Our target is a DUF1269 domain-containing protein from Microbacterium: MPRELGDVQILVVRIGSDRPSPALLESLLRQVESSTVQLLDFFLLHRRSEGGYDLTEIDEAEFSLAGLSLQIAGLVGSDDARRIAMELPVGAWAAVVLVEPMWFAQLSSDLARLGHPLIGTYSVSAATANAVWERARRRT

Our starting design is a 65-residue minibinder: GMTAEEKLRKLRKEFKKVVKKFRELFEKAGGDPEKRRKLRRDLVYVIAAYLSKIIDIIDEDEKNQ

Folding the sequences together gives this model.
């Protein structure tokens, strides 16, 4: 029986004038090998002029051989890929990485088993969180 | 000169040949965890180079229109 996915994060990693380095893929491999995340999908987007874009994939079998198995390749649909690509400057490239954070999946599952299921999640940016912390420290 | 499509097809064929060599190397390594770890890292470098070459071909094609 296949397990259900927890919350998924879509990471859009801008690729600058330096091409995709091994460091990007090595970082992903370390996270996968340590079970910190499950890697669900990986592809490149390239923004073309006039609303176009290119999508480039690596065959799942080839990624798997390197230890970077894609659990659900193709999870991002074409409409979503286009929306992400349109946010890039014309001519720009990005890597799109879909992950499931296992710490969150595990915590959510444990809480649910204890009768305390999550009823919502909210994100606060690092900038906002640090601004709030700084103000709190200065008041003491 | 080759078109971008021809360059990409040739690049894909070359990449597949290298991946096939890696499959053979993984077979030879058997269950040796140190050899397998090194092969995974080496293959990551090969994949990164492949993606980089794809980007270069497409970027060059866009410059030349």
């Amino acid at each position: 029986m296949p397990r259900e996915l927890g919350d998924v994060q879509i990471l859009v990693v801008r690729i600058g004038s330096d091409r995709p380095s091994p460091a990007l893929l090595e970082s992903l491999l370390r996270q996968v090998e340590s079970s910190t995340v499950q890697l669900l999908d990986f592809f490149l987007l390239h923004r073309r002029s006039e609303g176009g874009y290119d999508l480039t994939e690596i065959d799942e079998a080839e990624f798997s051989l390197a230890g970077l198995s894609l659990q659900i390749a193709g999870l991002v649909g074409s409409d979503d890929a286009r929306r992400i690509a349109m946010e890039l400057p014309v001519g720009a490239w990005a890597a799109v990485v879909l992950v499931e954070p296992m710490w969150f999946a595990q915590l959510s599952s444990d809480l649910a088993r204890l009768g305390h299921p999550l009823i919502g999640t909210y994100s606060v940016s690092a900038a906002t969180a640090n601004a709030v912390w700084e103000r709190a420290r200065r008041r003491t | 000169g080759m078109t971008a499509e021809e360059k990409l097809r040739k690049l894909r064929k070359e990449f597949k040949k290298v991946v096939k060599k890696f499959r053979e190397l993984f077979e030879k390594a058997g269950g040796d965890p140190e050899k397998r770890r090194k092969l995974r890292r080496d293959l990551v470098y090969v994949i990164a180079a492949y993606l980089s070459k794809i980007i270069d071909i497409i970027d060059e094609d866009e410059k030349n229109q």

Let's begin with the site. The binder has two helices, and the second makes most of the contacts. It lies along a hydrophobic stretch of the target that runs from Leu65 and Ala66, past Leu25 and Phe63, to Trp93. Around that stretch the target offers charged side chains, including Arg19, Glu26, Glu33 and Glu62.

Nothing here has been measured: every structure and every effect on binding is a model's prediction.

## Mutant 1: Ala49→Asn + Ile54→Met

We start on the binder's second helix, where Ala49 has no steady target contact and Ile54 touches target Thr56. Compared with the starting design, the pair raises predicted affinity. Asn49 also finds no steady partner, Met54 still touches Thr56, and nearby binder residues lose contacts with target Phe42 and Ile58. None of that explains the gain, but both substitutions carry forward.

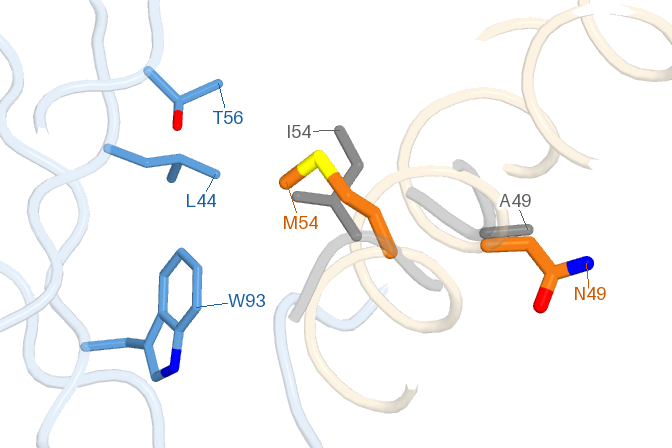
Ile54→Met and Ala49→Asn, with old side chains in gray, new ones in orange, and target Leu44, Thr56 and Trp93 in blue. Here and below, any dashes link polar atoms that lie close in one sampled model; the text counts only contacts that most of the models share.

## Mutant 2: Ser52→Leu + Asp59→Phe

Binder Ser52 rests against target Arg19, while Asp59 forms a salt bridge with that arginine and a hydrogen bond to target Trp93. Here is the prediction: binding is sharply down. The model cannot place this binder reliably. Two greasy side chains may suit the arginine's surroundings poorly, though we can't separate their effects.

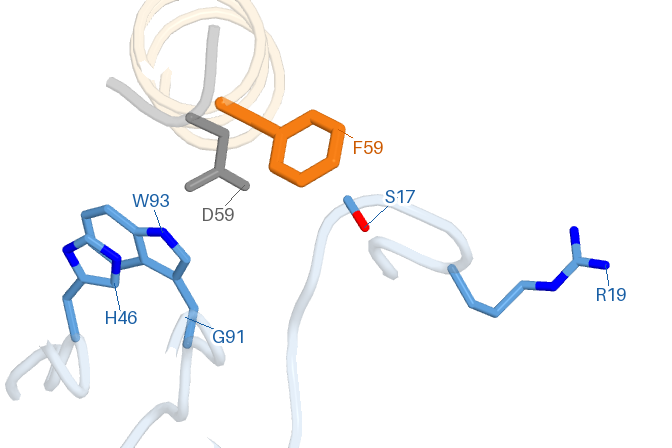
Asp59→Phe, with target Ser17, Arg19, His46, Gly91 and Trp93.

## Mutant 3: Ile47→Leu

Midway along the second helix, Ile47 nestles against target Leu25 and Phe63. For predicted binding, leucine here is neutral. It reaches the same partners, presumably because it has similar size and chemistry. We keep isoleucine.

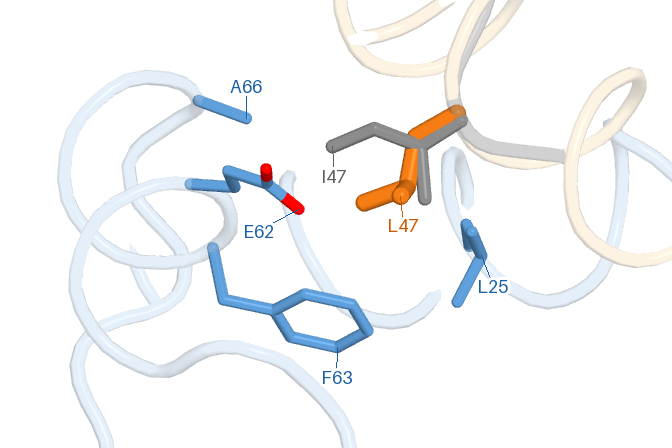
Ile47→Leu, with target Leu25, Glu62, Phe63 and Ala66.

## Mutant 4: Lys16→His + Val44→His

Lys16, on the binder's first helix, grazes target Glu62, and Val44, on the second, contacts target Leu25 and Glu26. Against the best design so far, the pair greatly lowers predicted affinity, and no reliable complex emerges. A larger, polar ring may fit badly in valine's place, but the change at 16 could contribute.

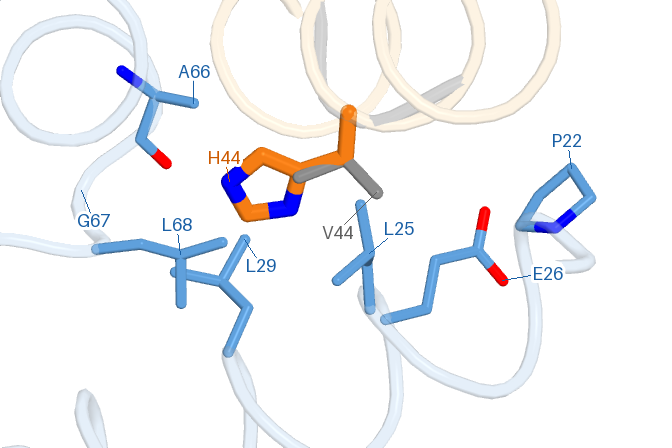
Val44→His, overlaid on the earlier pose, with target Pro22, Leu25, Glu26 and Leu29.

## Mutant 5: Arg40→Ala + Ala48→Gly

Binder Arg40 forms a salt bridge with target Glu33 and leans on target Ala66, while binder Ala48 touches target Pro22. The computed call is that binding is far down. There is no dependable structure to inspect. Losing the salt bridge is a plausible cause, although this pair cannot establish it.

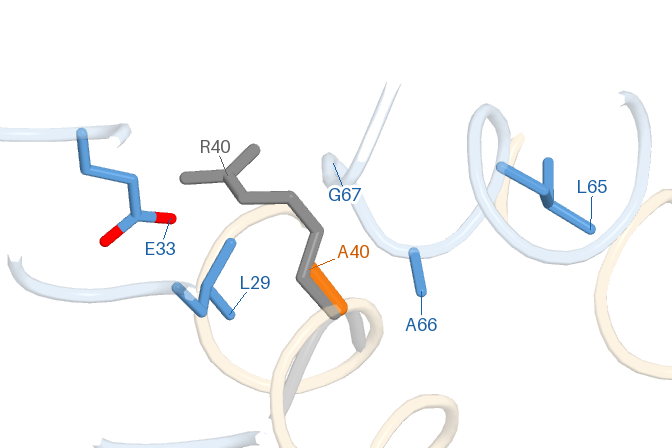
Arg40→Ala, overlaid on the earlier pose, with target Leu29, Glu33 and Ala66.

## Mutant 6: Ile58→Val

Near the end of the second helix, the binder's Ile58 lies against target Trp93. For modelled binding, shortening it is neutral. Valine still reaches the ring, which may be all this position needs, and binder Arg41 picks up target Glu26. Isoleucine stays.

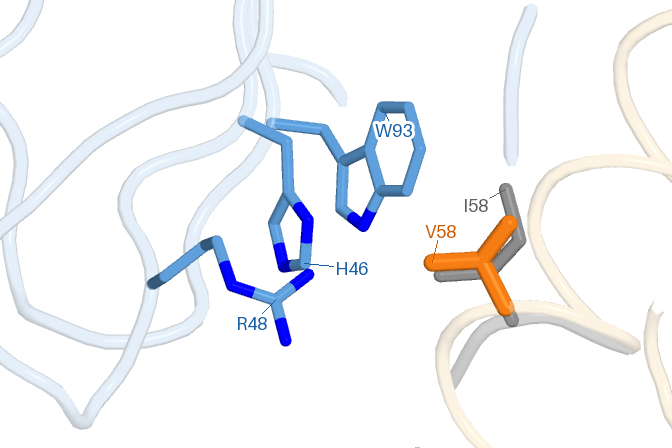
Ile58→Val, with target His46, Arg48 and Trp93.

## Mutant 7: Ile47→Pro

We return to binder Ile47, beside target Leu25 and Phe63. Relative to the best design so far, proline lowers predicted affinity severely, leaving the binder's placement uncertain. Proline lacks the backbone hydrogen that a helix uses for bonding, so it probably distorts the middle of the binding helix.

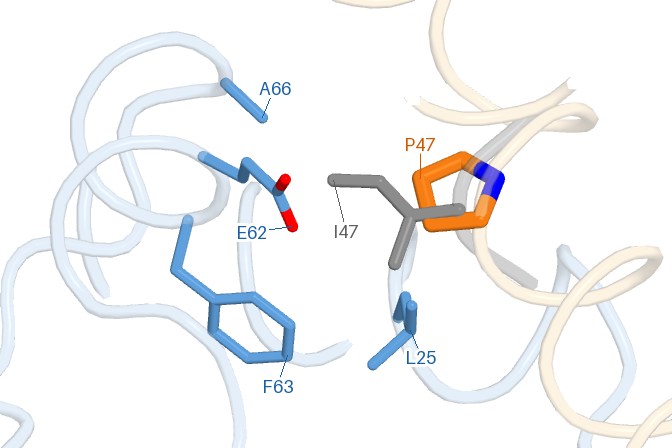
Ile47→Pro, overlaid on the earlier pose, with target Leu25, Glu62, Phe63 and Ala66.

## Mutant 8: Ser52→Asp

Binder Ser52, remember, touches target Arg19. Here the prediction is that binding is up. You might expect a new salt bridge, but Asp52 instead contacts target Pro20 and hydrogen-bonds to both the backbone and side chain of target Ser21. Binder Val44 and Ala48 gain packing, while some contacts disappear, including binder Asp56's salt bridge to Arg19. The new hydrogen bonds likely help outweigh those losses, and Asp52 carries forward.

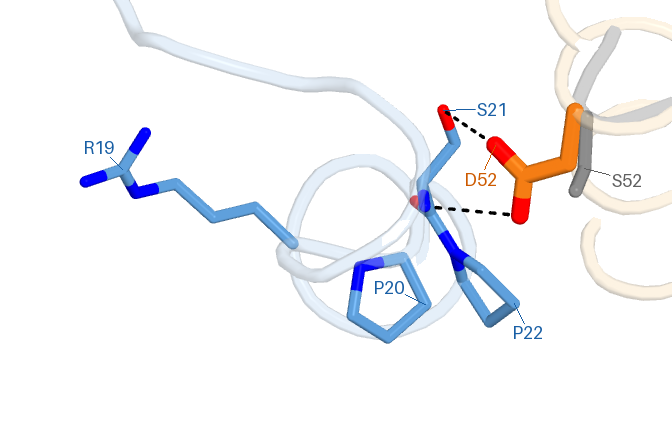
Ser52→Asp, with target Arg19, Pro20, Ser21 and Pro22.

## Mutant 9: Tyr45→Arg

On the second helix, Tyr45 covers target Pro22 and Glu26. For predicted binding, arginine is neutral. It makes a salt bridge with Glu26 but lets go of Pro22, and the two effects may cancel. We keep tyrosine.

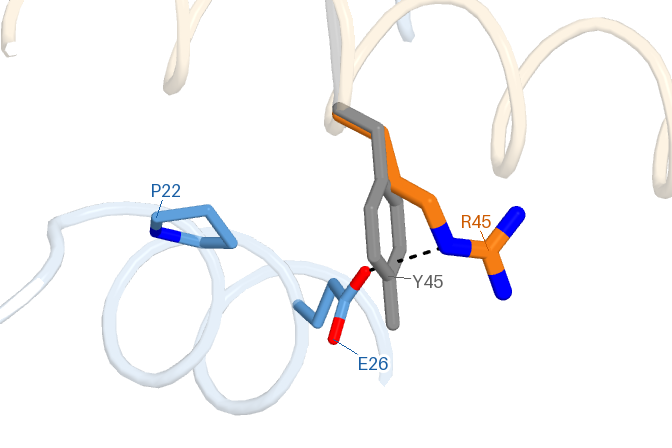
Tyr45→Arg, with target Pro22 and Glu26.

## Mutant 10: Phe15→Lys + Ala48→Gly

Phe15, on the first helix, lies against target Glu62, and binder Ala48 now touches target Ser21, Pro22 and Leu25. With the best design so far as the baseline, the pair raises predicted affinity.

Lys15 forms a salt bridge with target Glu62, while binder Arg12 loses its bridges to target Asp59 and Glu62. Gly48 only brushes alanine's partners, and binder Met54 gains target Trp93. Lysine seems a better match for a carboxylate than phenylalanine, but neither substitution is tested alone. Both carry forward.

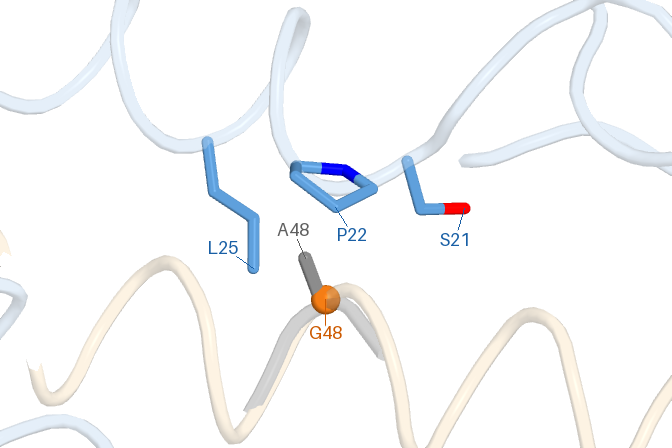
Ala48→Gly, with target Ser21, Pro22 and Leu25.

## Mutant 11: Val44→Ile + Ile47→Arg

Binder Val44 contacts target Leu25, Glu26 and Leu29, and binder Ile47 contacts target Leu25, Glu62 and Phe63. The model's call is that binding is steeply down, with no trustworthy arrangement of the two chains. A charge pushed into hydrophobic packing is a likely problem, though extra bulk at 44 may also matter.

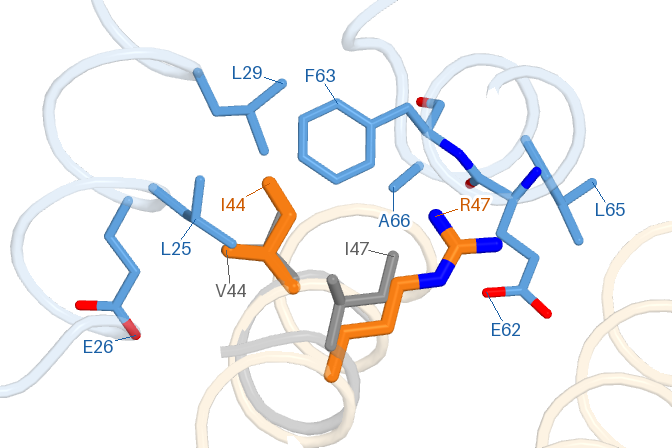
Ile47→Arg and Val44→Ile, overlaid on the earlier pose, with target Leu25, Leu29, Glu62 and Phe63.

## Mutant 12: Arg41→Leu + Leu43→Ser

Early in the second helix, Arg41 pairs with target Glu33, and Leu43 sits against target Leu65 and Ala66. For predicted binding, these substitutions are strongly detrimental. The model finds no convincing complex. One removes a charge and the other hydrophobic surface, and either loss could be responsible.

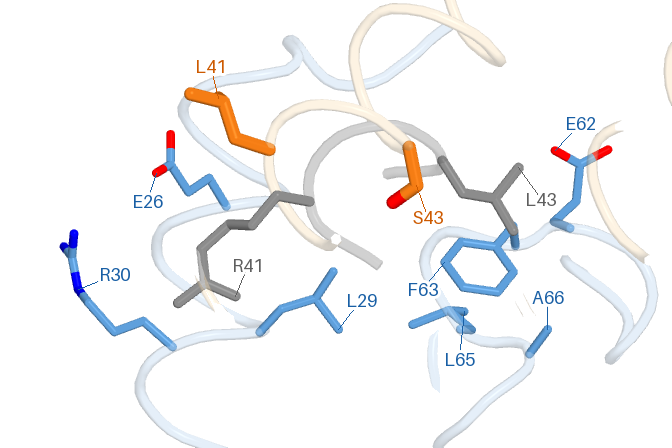
Leu43→Ser and Arg41→Leu, with target Leu29, Arg30, Leu65 and Ala66.

## Mutant 13: Ile58→Leu

Back to the binder's Ile58, against target Trp93. Leucine keeps predicted affinity level with the best design so far. The ring contact survives, and binder Met54 regains target Thr56. This position seems relaxed about aliphatic shape, and isoleucine stays.

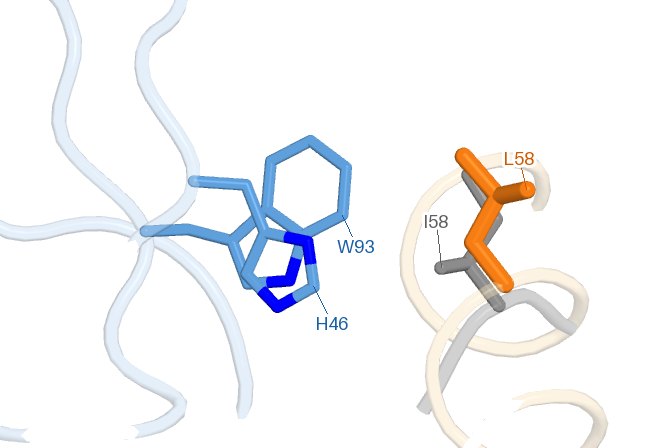
Ile58→Leu, with target His46 and Trp93.

## Mutant 14: Arg37→His

Arg37, near the start of the second helix, makes only glancing contact with target Glu33. Here is the prediction: binding is far down. The binder has no reliable placement. So faint a contact doesn't explain so large a loss, although positive charge near Glu33 may help at a distance.

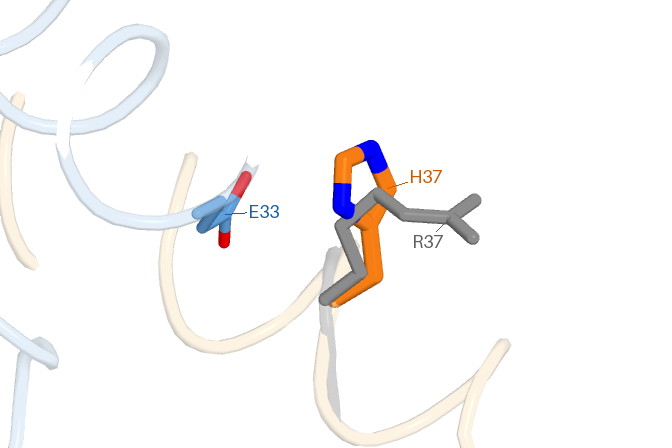
Arg37→His, overlaid on the earlier pose, with target Glu33.

## Mutant 15: Ile47→Leu + Leu51→Tyr

Binder Ile47 meets target Leu25, Glu62 and Phe63, and one turn along, Leu51 meets target Ser21. For computed binding, the pair is highly detrimental. Leu47 retains only target Glu62, Tyr51 contacts target Arg19, and the binder's own Glu62 loses its hydrogen bond to the backbone of target Ser49. Leu47 alone is tolerated in an earlier background, so the bulky tyrosine is the likelier cause.

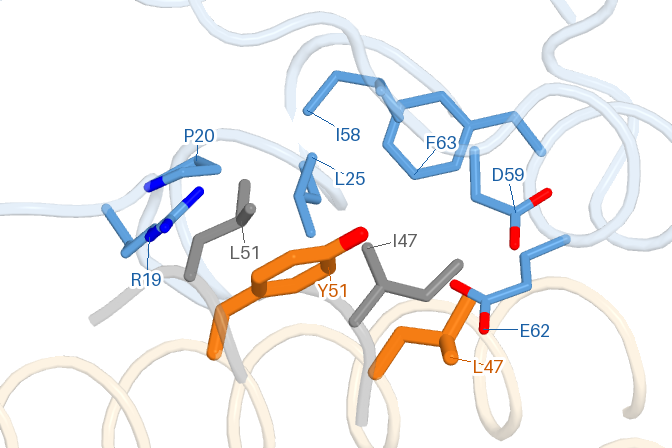
Leu51→Tyr and Ile47→Leu, with target Arg19, Leu25, Glu62 and Phe63.

## Mutant 16: Ile55→Val + Asp59→Trp

Binder Ile55 touches target Ile15, Gly16 and Trp93, and binder Asp59 hydrogen-bonds to that tryptophan. The computed call is that binding is flat. Val55 keeps only Trp93, Trp59 has no steady partner, and binder Asp52 loses target Pro20. The lost contacts may contribute little, but with no gain we keep neither substitution.

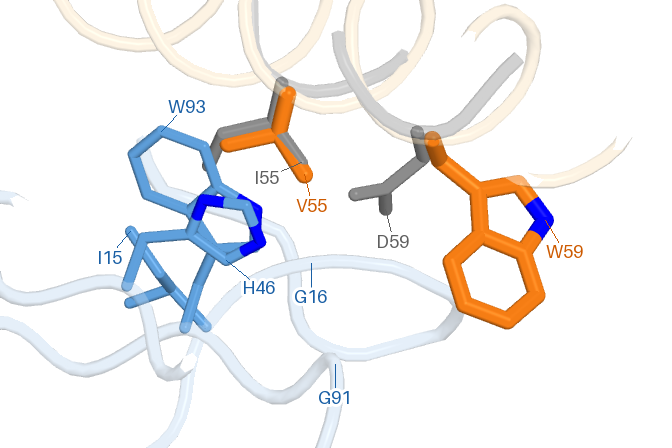
Ile55→Val and Asp59→Trp, with target Ile15, Gly16 and Trp93.

## Mutant 17: Ile47→Tyr + Asp52→Phe

Binder Ile47 sits among target Leu25, Glu62 and Phe63, while binder Asp52 hydrogen-bonds to target Ser21. Against the best design so far, the pair lowers predicted affinity sharply. Tyr47 trades target Leu25 for target Ile58, and Phe52 touches target Ser17 and Pro20 without the hydrogen bonds. Binder Arg41 also ends up near the like charge of target Arg30. Any of these could contribute.

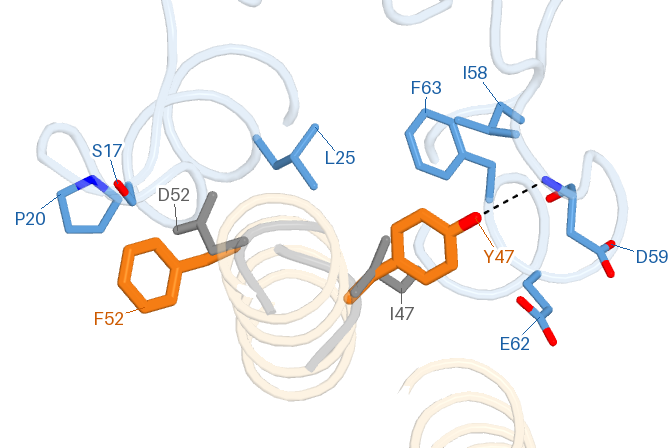
Ile47→Tyr and Asp52→Phe, with target Ser17, Pro20, Leu25, Ile58 and Phe63.

## Mutant 18: Arg40→Leu

Binder Arg40 still bridges to target Glu33 and touches target Ala66. The prediction is that binding is heavily down, with no dependable complex. Leucine can pack but cannot pair with glutamate, so this single substitution suggests that arginine's charge or reach matters. That also fits the earlier mutant containing Ala40.

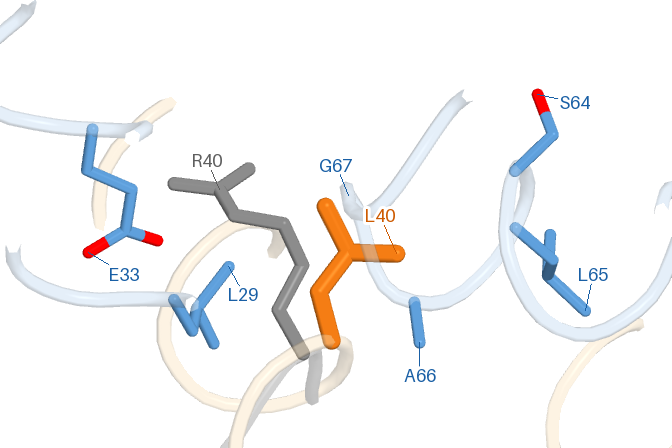
Arg40→Leu, overlaid on the earlier pose, with target Leu29, Glu33 and Ala66.

## Mutant 19: Phe26→Leu

On the first helix, Phe26 leans against target Leu65. For predicted binding, leucine is neutral. It preserves the contact, so an aromatic ring appears unnecessary. Phenylalanine stays.

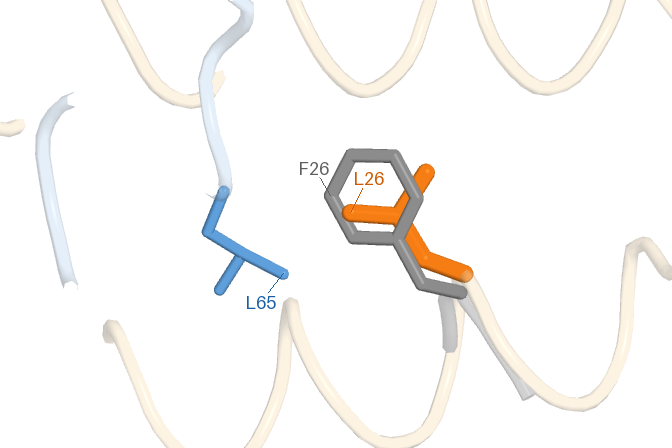
Phe26→Leu, with target Leu65.

## What this target wants

The best design overall is mutant 10, carrying Phe15→Lys + Ala48→Gly + Ala49→Asn + Ser52→Asp + Ile54→Met. It is predicted to bind far better than the start, and its interface is modelled with confidence.

Here is its sequence: GMTAEEKLRKLRKEKKKVVKKFRELFEKAGGDPEKRRKLRRDLVYVIGNYLDKMIDIIDEDEKNQ

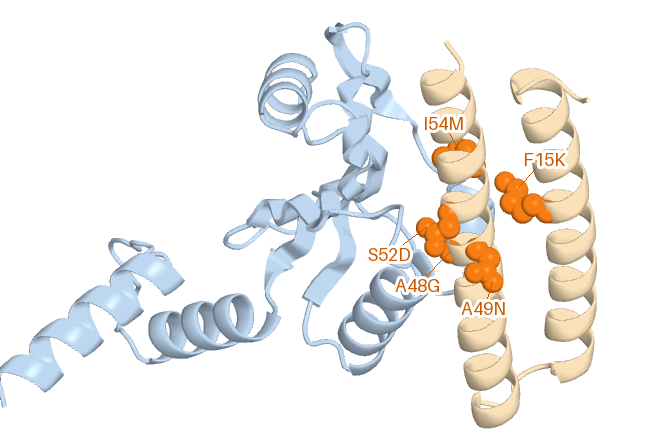
The whole final complex, with the target in pale blue, the binder in pale orange, and side chains that differ from the start as orange spheres.

So what should we take away? The predictions favor an unbroken helix with aliphatic side chains at binder positions 43, 44 and 47, facing target Leu25, Leu29, Phe63, Leu65 and Ala66. At one end, they favor arginines near target Glu33, most clearly at binder positions 37 and 40. Farther along, they favor aspartate at 52, hydrogen-bonded to target Ser21, the only gain traced to a single substitution. Lysine at 15, opposite target Glu62, and methionine at 54, against target Trp93, belong to favorable pairs, so their individual worth is uncertain.

There is room for variation at binder positions 26, 45, 55, 58 and 59. The predictions argue against proline at 47, histidine at 37 and leucine at 40. With less certainty, because the evidence comes from pairs, they also argue against polar or charged residues in the hydrophobic center, large rings at 47 or 51, and greasy side chains at 52.